Nanobody edits against ferrous iron transport protein A

A phenylalanine lies on a strand of ferrous iron transport protein A from Actinomycetota, near a helix bearing a methionine and several arginines. This patch is the target site for a 125-residue nanobody. All structures and binding effects here come from computation rather than measurement.

Target sequence: MGPRHGQGKHSAGRRNSEVVRLGDLKPGTTGTIQRLSCNRRLRRRLMNMGVVAGTPFEIERVAPLGDPVELKLKDFHLTLRNEEAGDIWVEVDDE

Starting nanobody: DVQLVESGGGLVNPGGSLRLSCAASGRTISNDDMGWFRQAPGKEREFVVAILPGDITLDAVSLEGRFTISRDNAKNTVYLQINSLRPEDTAVYYCASWKLSYGISPSDTSFVDYWGQGTLVTVSS

Predicted starting complex, target first:
Amino acid sequence: MGPRHGQGKHSAGRRNSEVVRLGDLKPGTTGTIQRLSCNRRLRRRLMNMGVVAGTPFEIERVAPLGDPVELKLKDFHLTLRNEEAGDIWVEVDDE
Amino acid sequence: DVQLVESGGGLVNPGGSLRLSCAASGRTISNDDMGWFRQAPGKEREFVVAILPGDITLDAVSLEGRFTISRDNAKNTVYLQINSLRPEDTAVYYCASWKLSYGISPSDTSFVDYWGQGTLVTVSS
Repeated sequence: MGPRHGQGKHSAGRRNSEVVRLGDLKPGTTGTIQRLSCNRRLRRRLMNMGVVAGTPFEIERVAPLGDPVELKLKDFHLTLRNEEAGDIWVEVDDE
Repeated sequence: DVQLVESGGGLVNPGGSLRLSCAASGRTISNDDMGWFRQAPGKEREFVVAILPGDITLDAVSLEGRFTISRDNAKNTVYLQINSLRPEDTAVYYCASWKLSYGISPSDTSFVDYWGQGTLVTVSS
């Protein structure tokens, strides 16, 4: 048995300051993709398009009812329904 | 065998609009990724738009949203709507089809399973 960790030990985690759902963002927001928690079929398609952790994006348009959402990537615009956008987690840039 | 047949090309004035069609035969395309590419004189074939199952679409940023793809599964056909045409849009437009693949690249078309013969769009100046 190793010794016990019994002392106060709230160490500050090194976290991205804000990881949020893509579908909750407003036009003009920029950031990077953190992870895809969508279903396997959609995840494969997005990864095949180069949408992976670390991919930069900008929210270009959100229709008045929040659906669909258009994001700008380096080489193409990607238009998603809100339900797909809600399964994409991103880090928002510090601006 | 699988055939993709484009139609709707022609001569158009700048600022005009055009709709291209791509009728597929020999295969039901409802589960395929479908897209349009173009090749201007002296240039490489380049990506324009794609449609994936679930109404997910992509369009090339350089084309400024002027190109829209749609699909009619009952007619086994995809469409390309081109708006605000410019002389620089003069090209042969190709319909393309592929299975869910290991990558889509704007500059590398080796993933494409089937190509149409192309339809010429000429935008006068």

Numbering runs sequentially along each chain, not by an antibody scheme. Edits are always in the binder, and the parent is the best design so far.

Variant 1. Y102P replaces a CDR3 tyrosine that only grazes target N48. With Y102P, predicted binding improves. Proline grazes N48 too, and binder P106 stops packing on target D75. The contacts do not explain the gain, though proline may stiffen the loop. This variant becomes the parent.

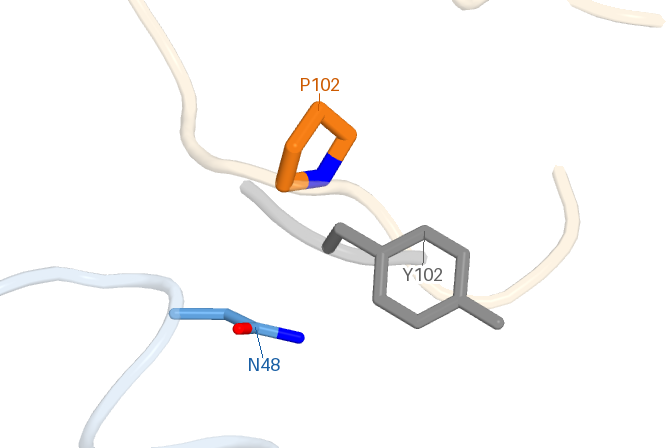
Y102P beside target N48, with the old side chain gray, the new one orange and target residues blue. In every panel, a dashed line is a polar contact in that particular model; the text follows the consensus of the predictions, so the two can differ.

Variant 2. D59I removes a CDR2 aspartate that lies near the like-charged target E70, packs on target H77 and hydrogen-bonds to it, both backbone to backbone and through a further bond. When it comes to D59I, predicted binding gets far worse. No reliable pose emerges. Losing the polar link to H77 probably outweighs any relief of charge repulsion. The parent stays.

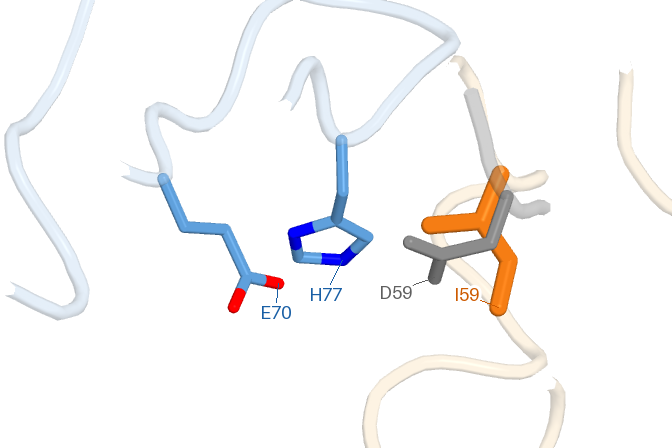
D59I with target E70 and H77.

Variant 3. L52Y enlarges a CDR2 leucine that, in the parent, barely reaches target M49. The L52Y variant is predicted to bind the target better. Tyrosine packs on both R45 and M49 of the target helix, although binder I56 loses its contact with target L42. The broad ring likely covers the methionine and the arginine's stem better than leucine does. L52Y is carried forward.

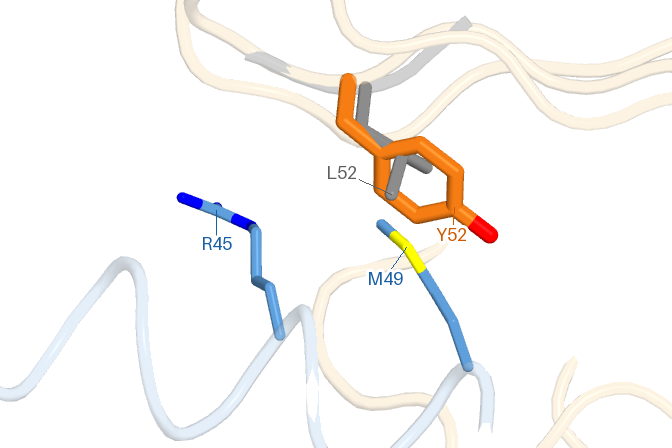
L52Y with target R45 and M49.

Variant 4. T57I changes a CDR2 threonine whose backbone hydrogen-bonds to the backbone of target T79. With T57I, modelled binding holds about steady. The backbone bond persists, which suggests that the hydroxyl is dispensable and that a similarly branched side chain fits. The edit is not kept.

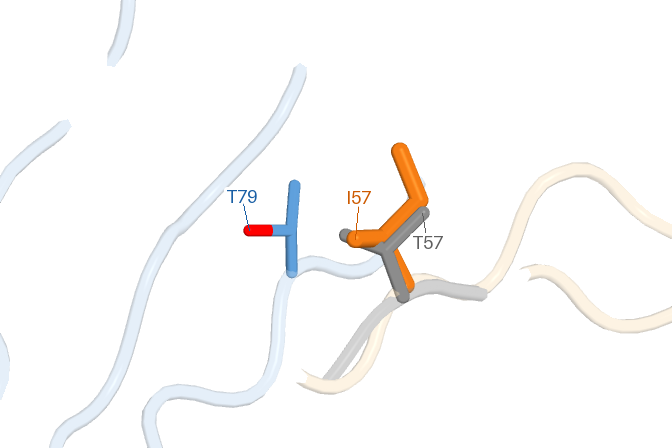
T57I beside target T79.

Variant 5. Y52L+G54E+S101R alters two CDR2 positions and one in CDR3. Y52 packs on target R45 and M49, G54 skims target R81 and E84, and S101 makes a backbone hydrogen bond to target N48. For this trio, predicted binding gets worse. L52 and R101 keep their positions' contacts, while E54 packs on target L42 and forms a salt bridge with R45. Binder I56 and L100 also gain packing. Giving up the tyrosine may cost more than these additions return, but no edit can be singled out. The parent stays.

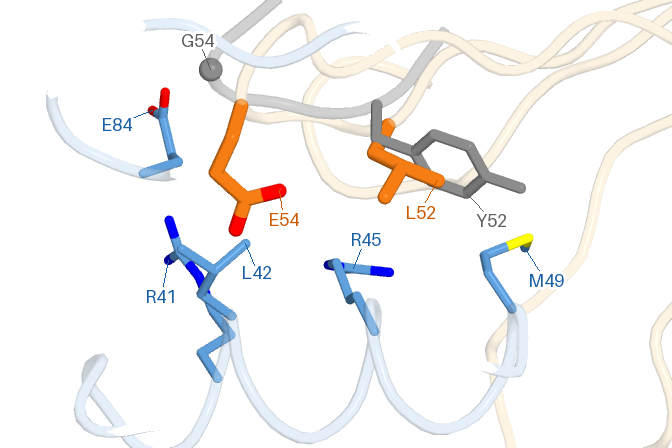
G54E and Y52L with target R41, L42, R45, M49 and E84.

Variant 6. T57D puts a negative charge in place of the threonine that pairs with the backbone of target T79. The T57D variant is predicted to bind far worse, and its pose is uncertain. Aspartate favors strand geometry less than threonine or isoleucine does, so it may disturb the pairing. It is dropped.

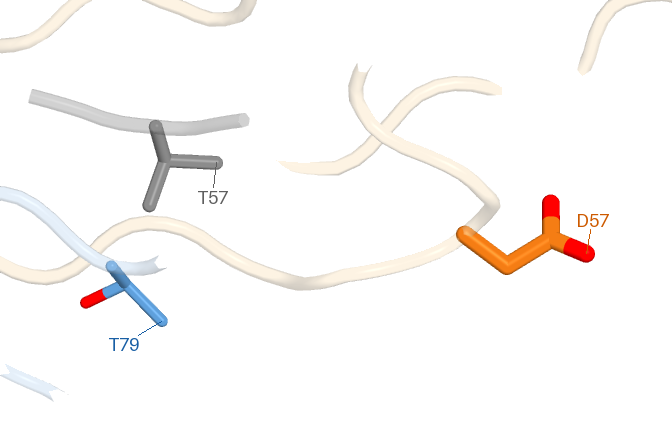
T57D beside target T79, with the variant laid onto the earlier design's pose.

Variant 7. P106D replaces a CDR3 proline that lightly touches target F76. With P106D, predicted binding weakens. The aspartate makes no lasting contact with the target. Loss of loop rigidity, or a charge placed near target D75, could be responsible. P106 is retained.

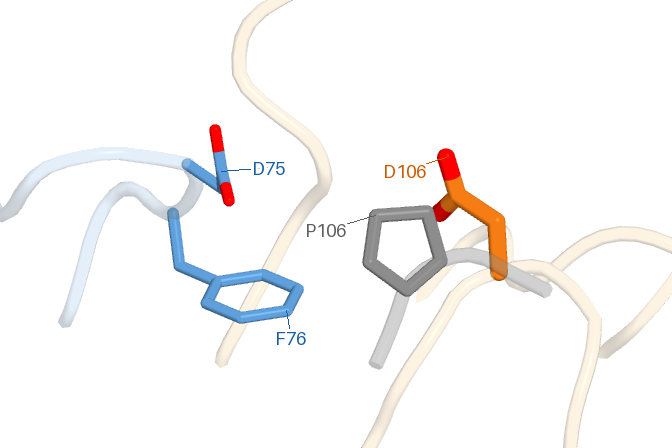
P106D with target D75 and F76.

Variant 8. T57W swaps the threonine opposite target T79 for the largest side chain. When it comes to T57W, modelled binding gets much worse. Yet the backbone bond survives, tryptophan packs on target P68 and T79 and adds a hydrogen bond to T79, and binder D55 packs on target R81. These contacts do not account for the decline, though the bulk may strain the strand pairing. The parent stays.

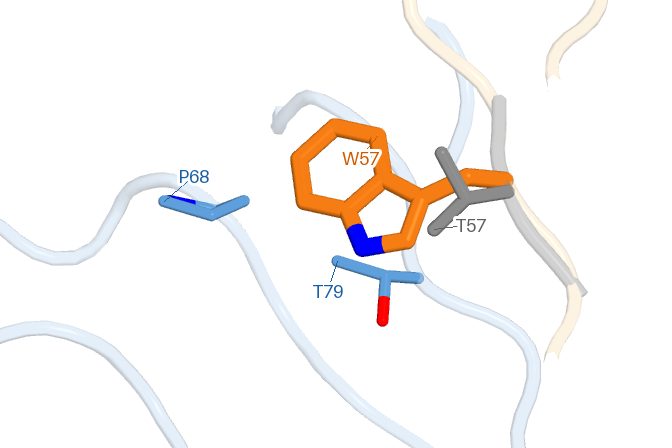
T57W with target P68 and T79.

Variant 9. D59N neutralizes the aspartate that bonds to target H77 near E70, while preserving its shape. The D59N variant is expected to bind far worse. Asparagine keeps only the backbone bond to H77, and binder T57 gains a hydrogen bond to target T79. Since so close a substitute falls short, the carboxylate itself seems to matter. The edit is discarded.

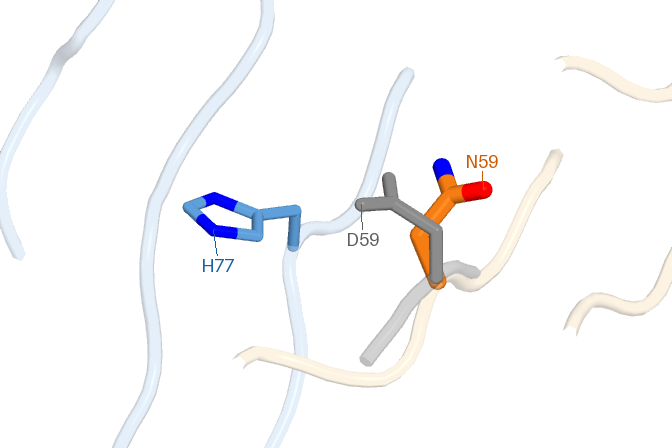
D59N beside target H77.

Variant 10. D59Y puts an aromatic ring in place of the same aspartate, the partner of target H77. With D59Y, predicted binding weakens sharply. Only the backbone bond to H77 remains, and binder V61 stops packing on target K72. Isoleucine, asparagine and tyrosine all lack the carboxylate, the likely common cause. D59 stays.

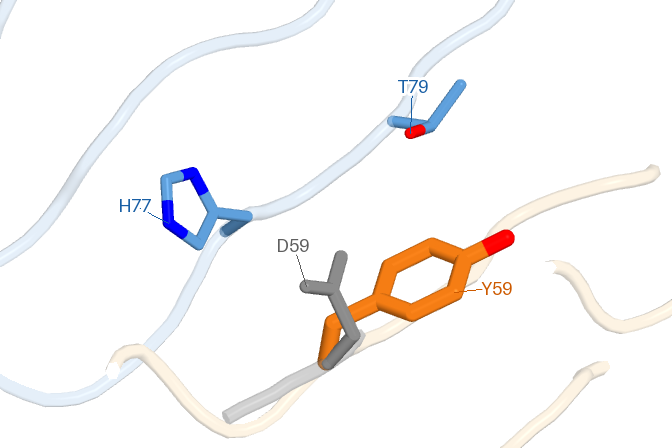
D59Y with target H77 and T79.

Variant 11. P53F+P102L+I104V changes a CDR2 proline that packs on target R45, a CDR3 proline that grazes target N48, and a CDR3 isoleucine that packs on target F76. For this combination, predicted binding gets far worse. F53 and V104 only brush R45 and F76, and L102 still just grazes N48. Looser packing and the removal of two loop-stiffening prolines may both contribute, but their effects cannot be separated. None is kept.

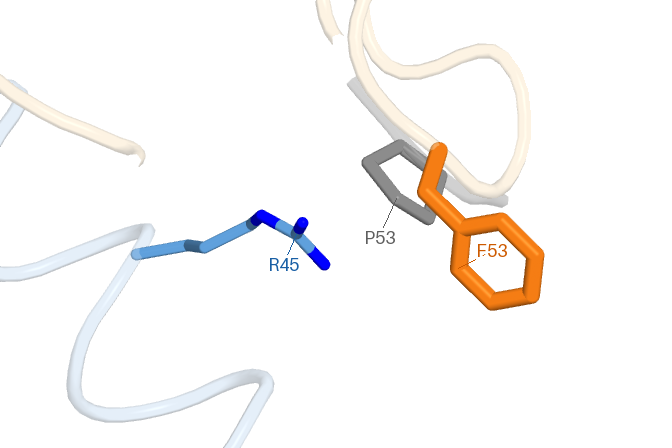
P53F beside target R45.

Variant 12. L58R+P102L+P106N replaces the CDR2 leucine that packs on target M49, F76 and L78, along with the CDR3 prolines that lightly touch target N48 and F76. This variant is predicted to bind far worse, and it yields no trustworthy pose. A charge pushed into a hydrophobic cluster is a plausible cause, although the proline edits may share the blame. The parent stays.

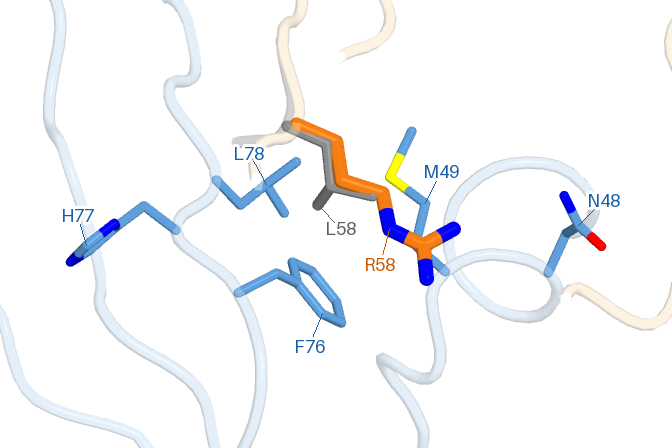
L58R with target N48, M49, F76, H77 and L78.

Variant 13. L58A, on its own, trims the leucine that sits against target M49, F76 and L78. With L58A, computed binding weakens greatly. Alanine barely reaches target M49, H77 and L78. The position appears to need enough nonpolar bulk to fill the space between helix and strand, so L58 is retained.

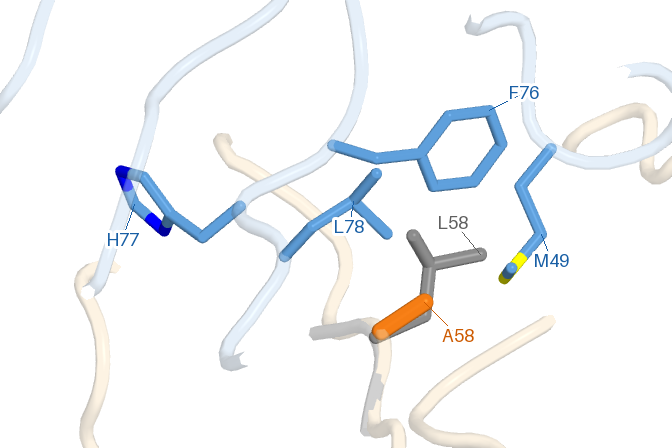
L58A with target M49, F76, H77 and L78.

Variant 14. D33Y replaces the CDR1 aspartate that forms a salt bridge with target R45. When it comes to D33Y, predicted binding gets far worse. The model settles on no dependable pose. Tyrosine cannot supply the countercharge and may also crowd the arginine. D33 stays.

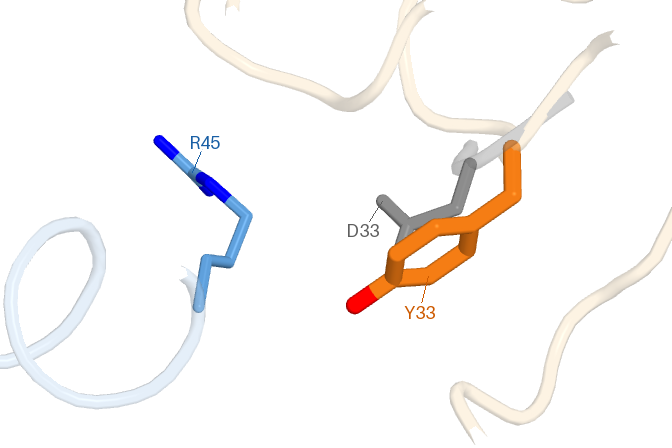
D33Y beside target R45.

Variant 15. I104D puts a charge where CDR3 isoleucine packs on target F76. The I104D variant is predicted to bind much worse. Aspartate holds no steady target contact, though binder L100 gains packing on target R44. A carboxylate is probably a poor cover for the phenyl ring. The edit is dropped.

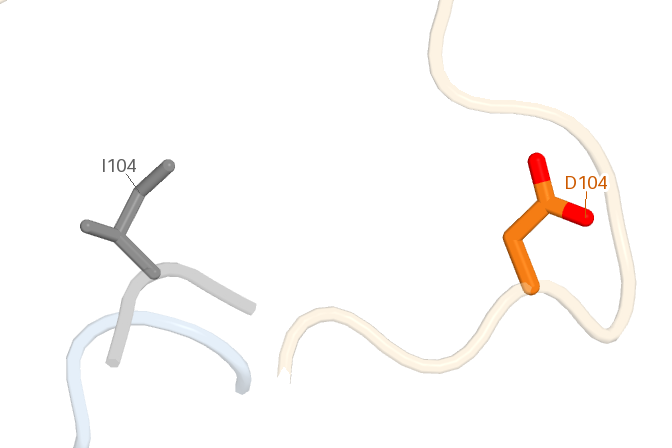
I104D, with the old binder laid onto the new pose and no target residue close enough to draw.

Variant 16. T57I+S101R+I104L changes the threonine paired with target T79, the serine whose backbone bonds to target N48, and the isoleucine on target F76. With these edits, predicted binding improves. I57 keeps its backbone bond, R101 only grazes N48, and L104 packs on target M49 as well as F76. Binder L100 gains target R44, while binder L58 loses target L78. Leucine's wider hydrophobic reach is a possible explanation, and T57I alone made little difference, but neither I104L nor S101R is tested in isolation. All three are carried forward.

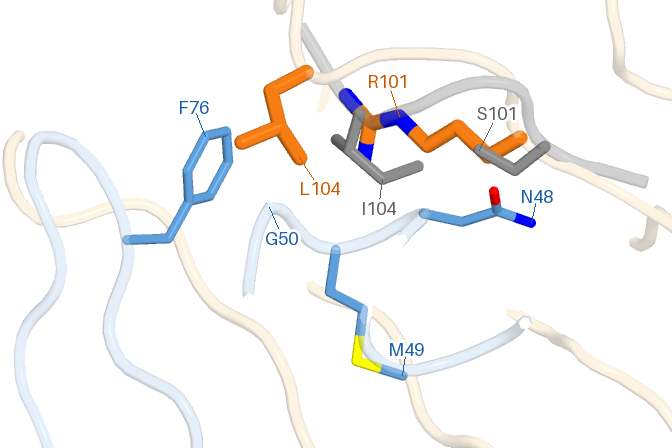
I104L and S101R with target N48, M49, G50 and F76.

The best design is variant 16, carrying L52Y+T57I+S101R+Y102P+I104L. It is predicted to bind far better than the starting nanobody, and its interface is modelled with confidence.

Final nanobody: DVQLVESGGGLVNPGGSLRLSCAASGRTISNDDMGWFRQAPGKEREFVVAIYPGDIILDAVSLEGRFTISRDNAKNTVYLQINSLRPEDTAVYYCASWKLRPGLSPSDTSFVDYWGQGTLVTVSS

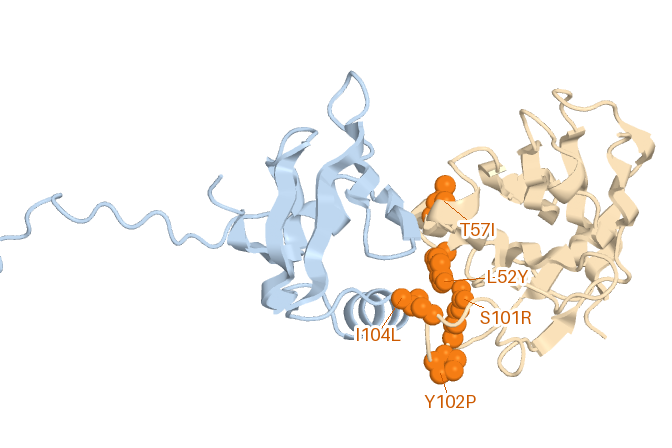
The whole final complex, with the target pale blue, the binder pale orange and side chains that differ from the start as orange spheres.

For this target, the predictions favor nonpolar cover over its M49 and F76. Binder L58 and L104 touch both, while framework F47 and V61 add packing on F76 and I56 adds packing on M49. Target R45 is best met by an aspartate at binder position 33, with tyrosine at 52 and proline at 53 packed against it.

Along the target strand, binder residues 57, 59 and 61 make backbone bonds to target T79, H77 and D75. The models favor a compact, branched threonine or isoleucine at 57, and aspartate at 59 despite nearby target E70. In CDR3 they favor prolines at 102 and 106, although these make little contact.

The predictions argue against replacing D33 or D59, shrinking L58, placing charge on the hydrophobic patch, or putting aspartate or tryptophan at 57. Extra contacts alone are no guarantee of better predicted binding.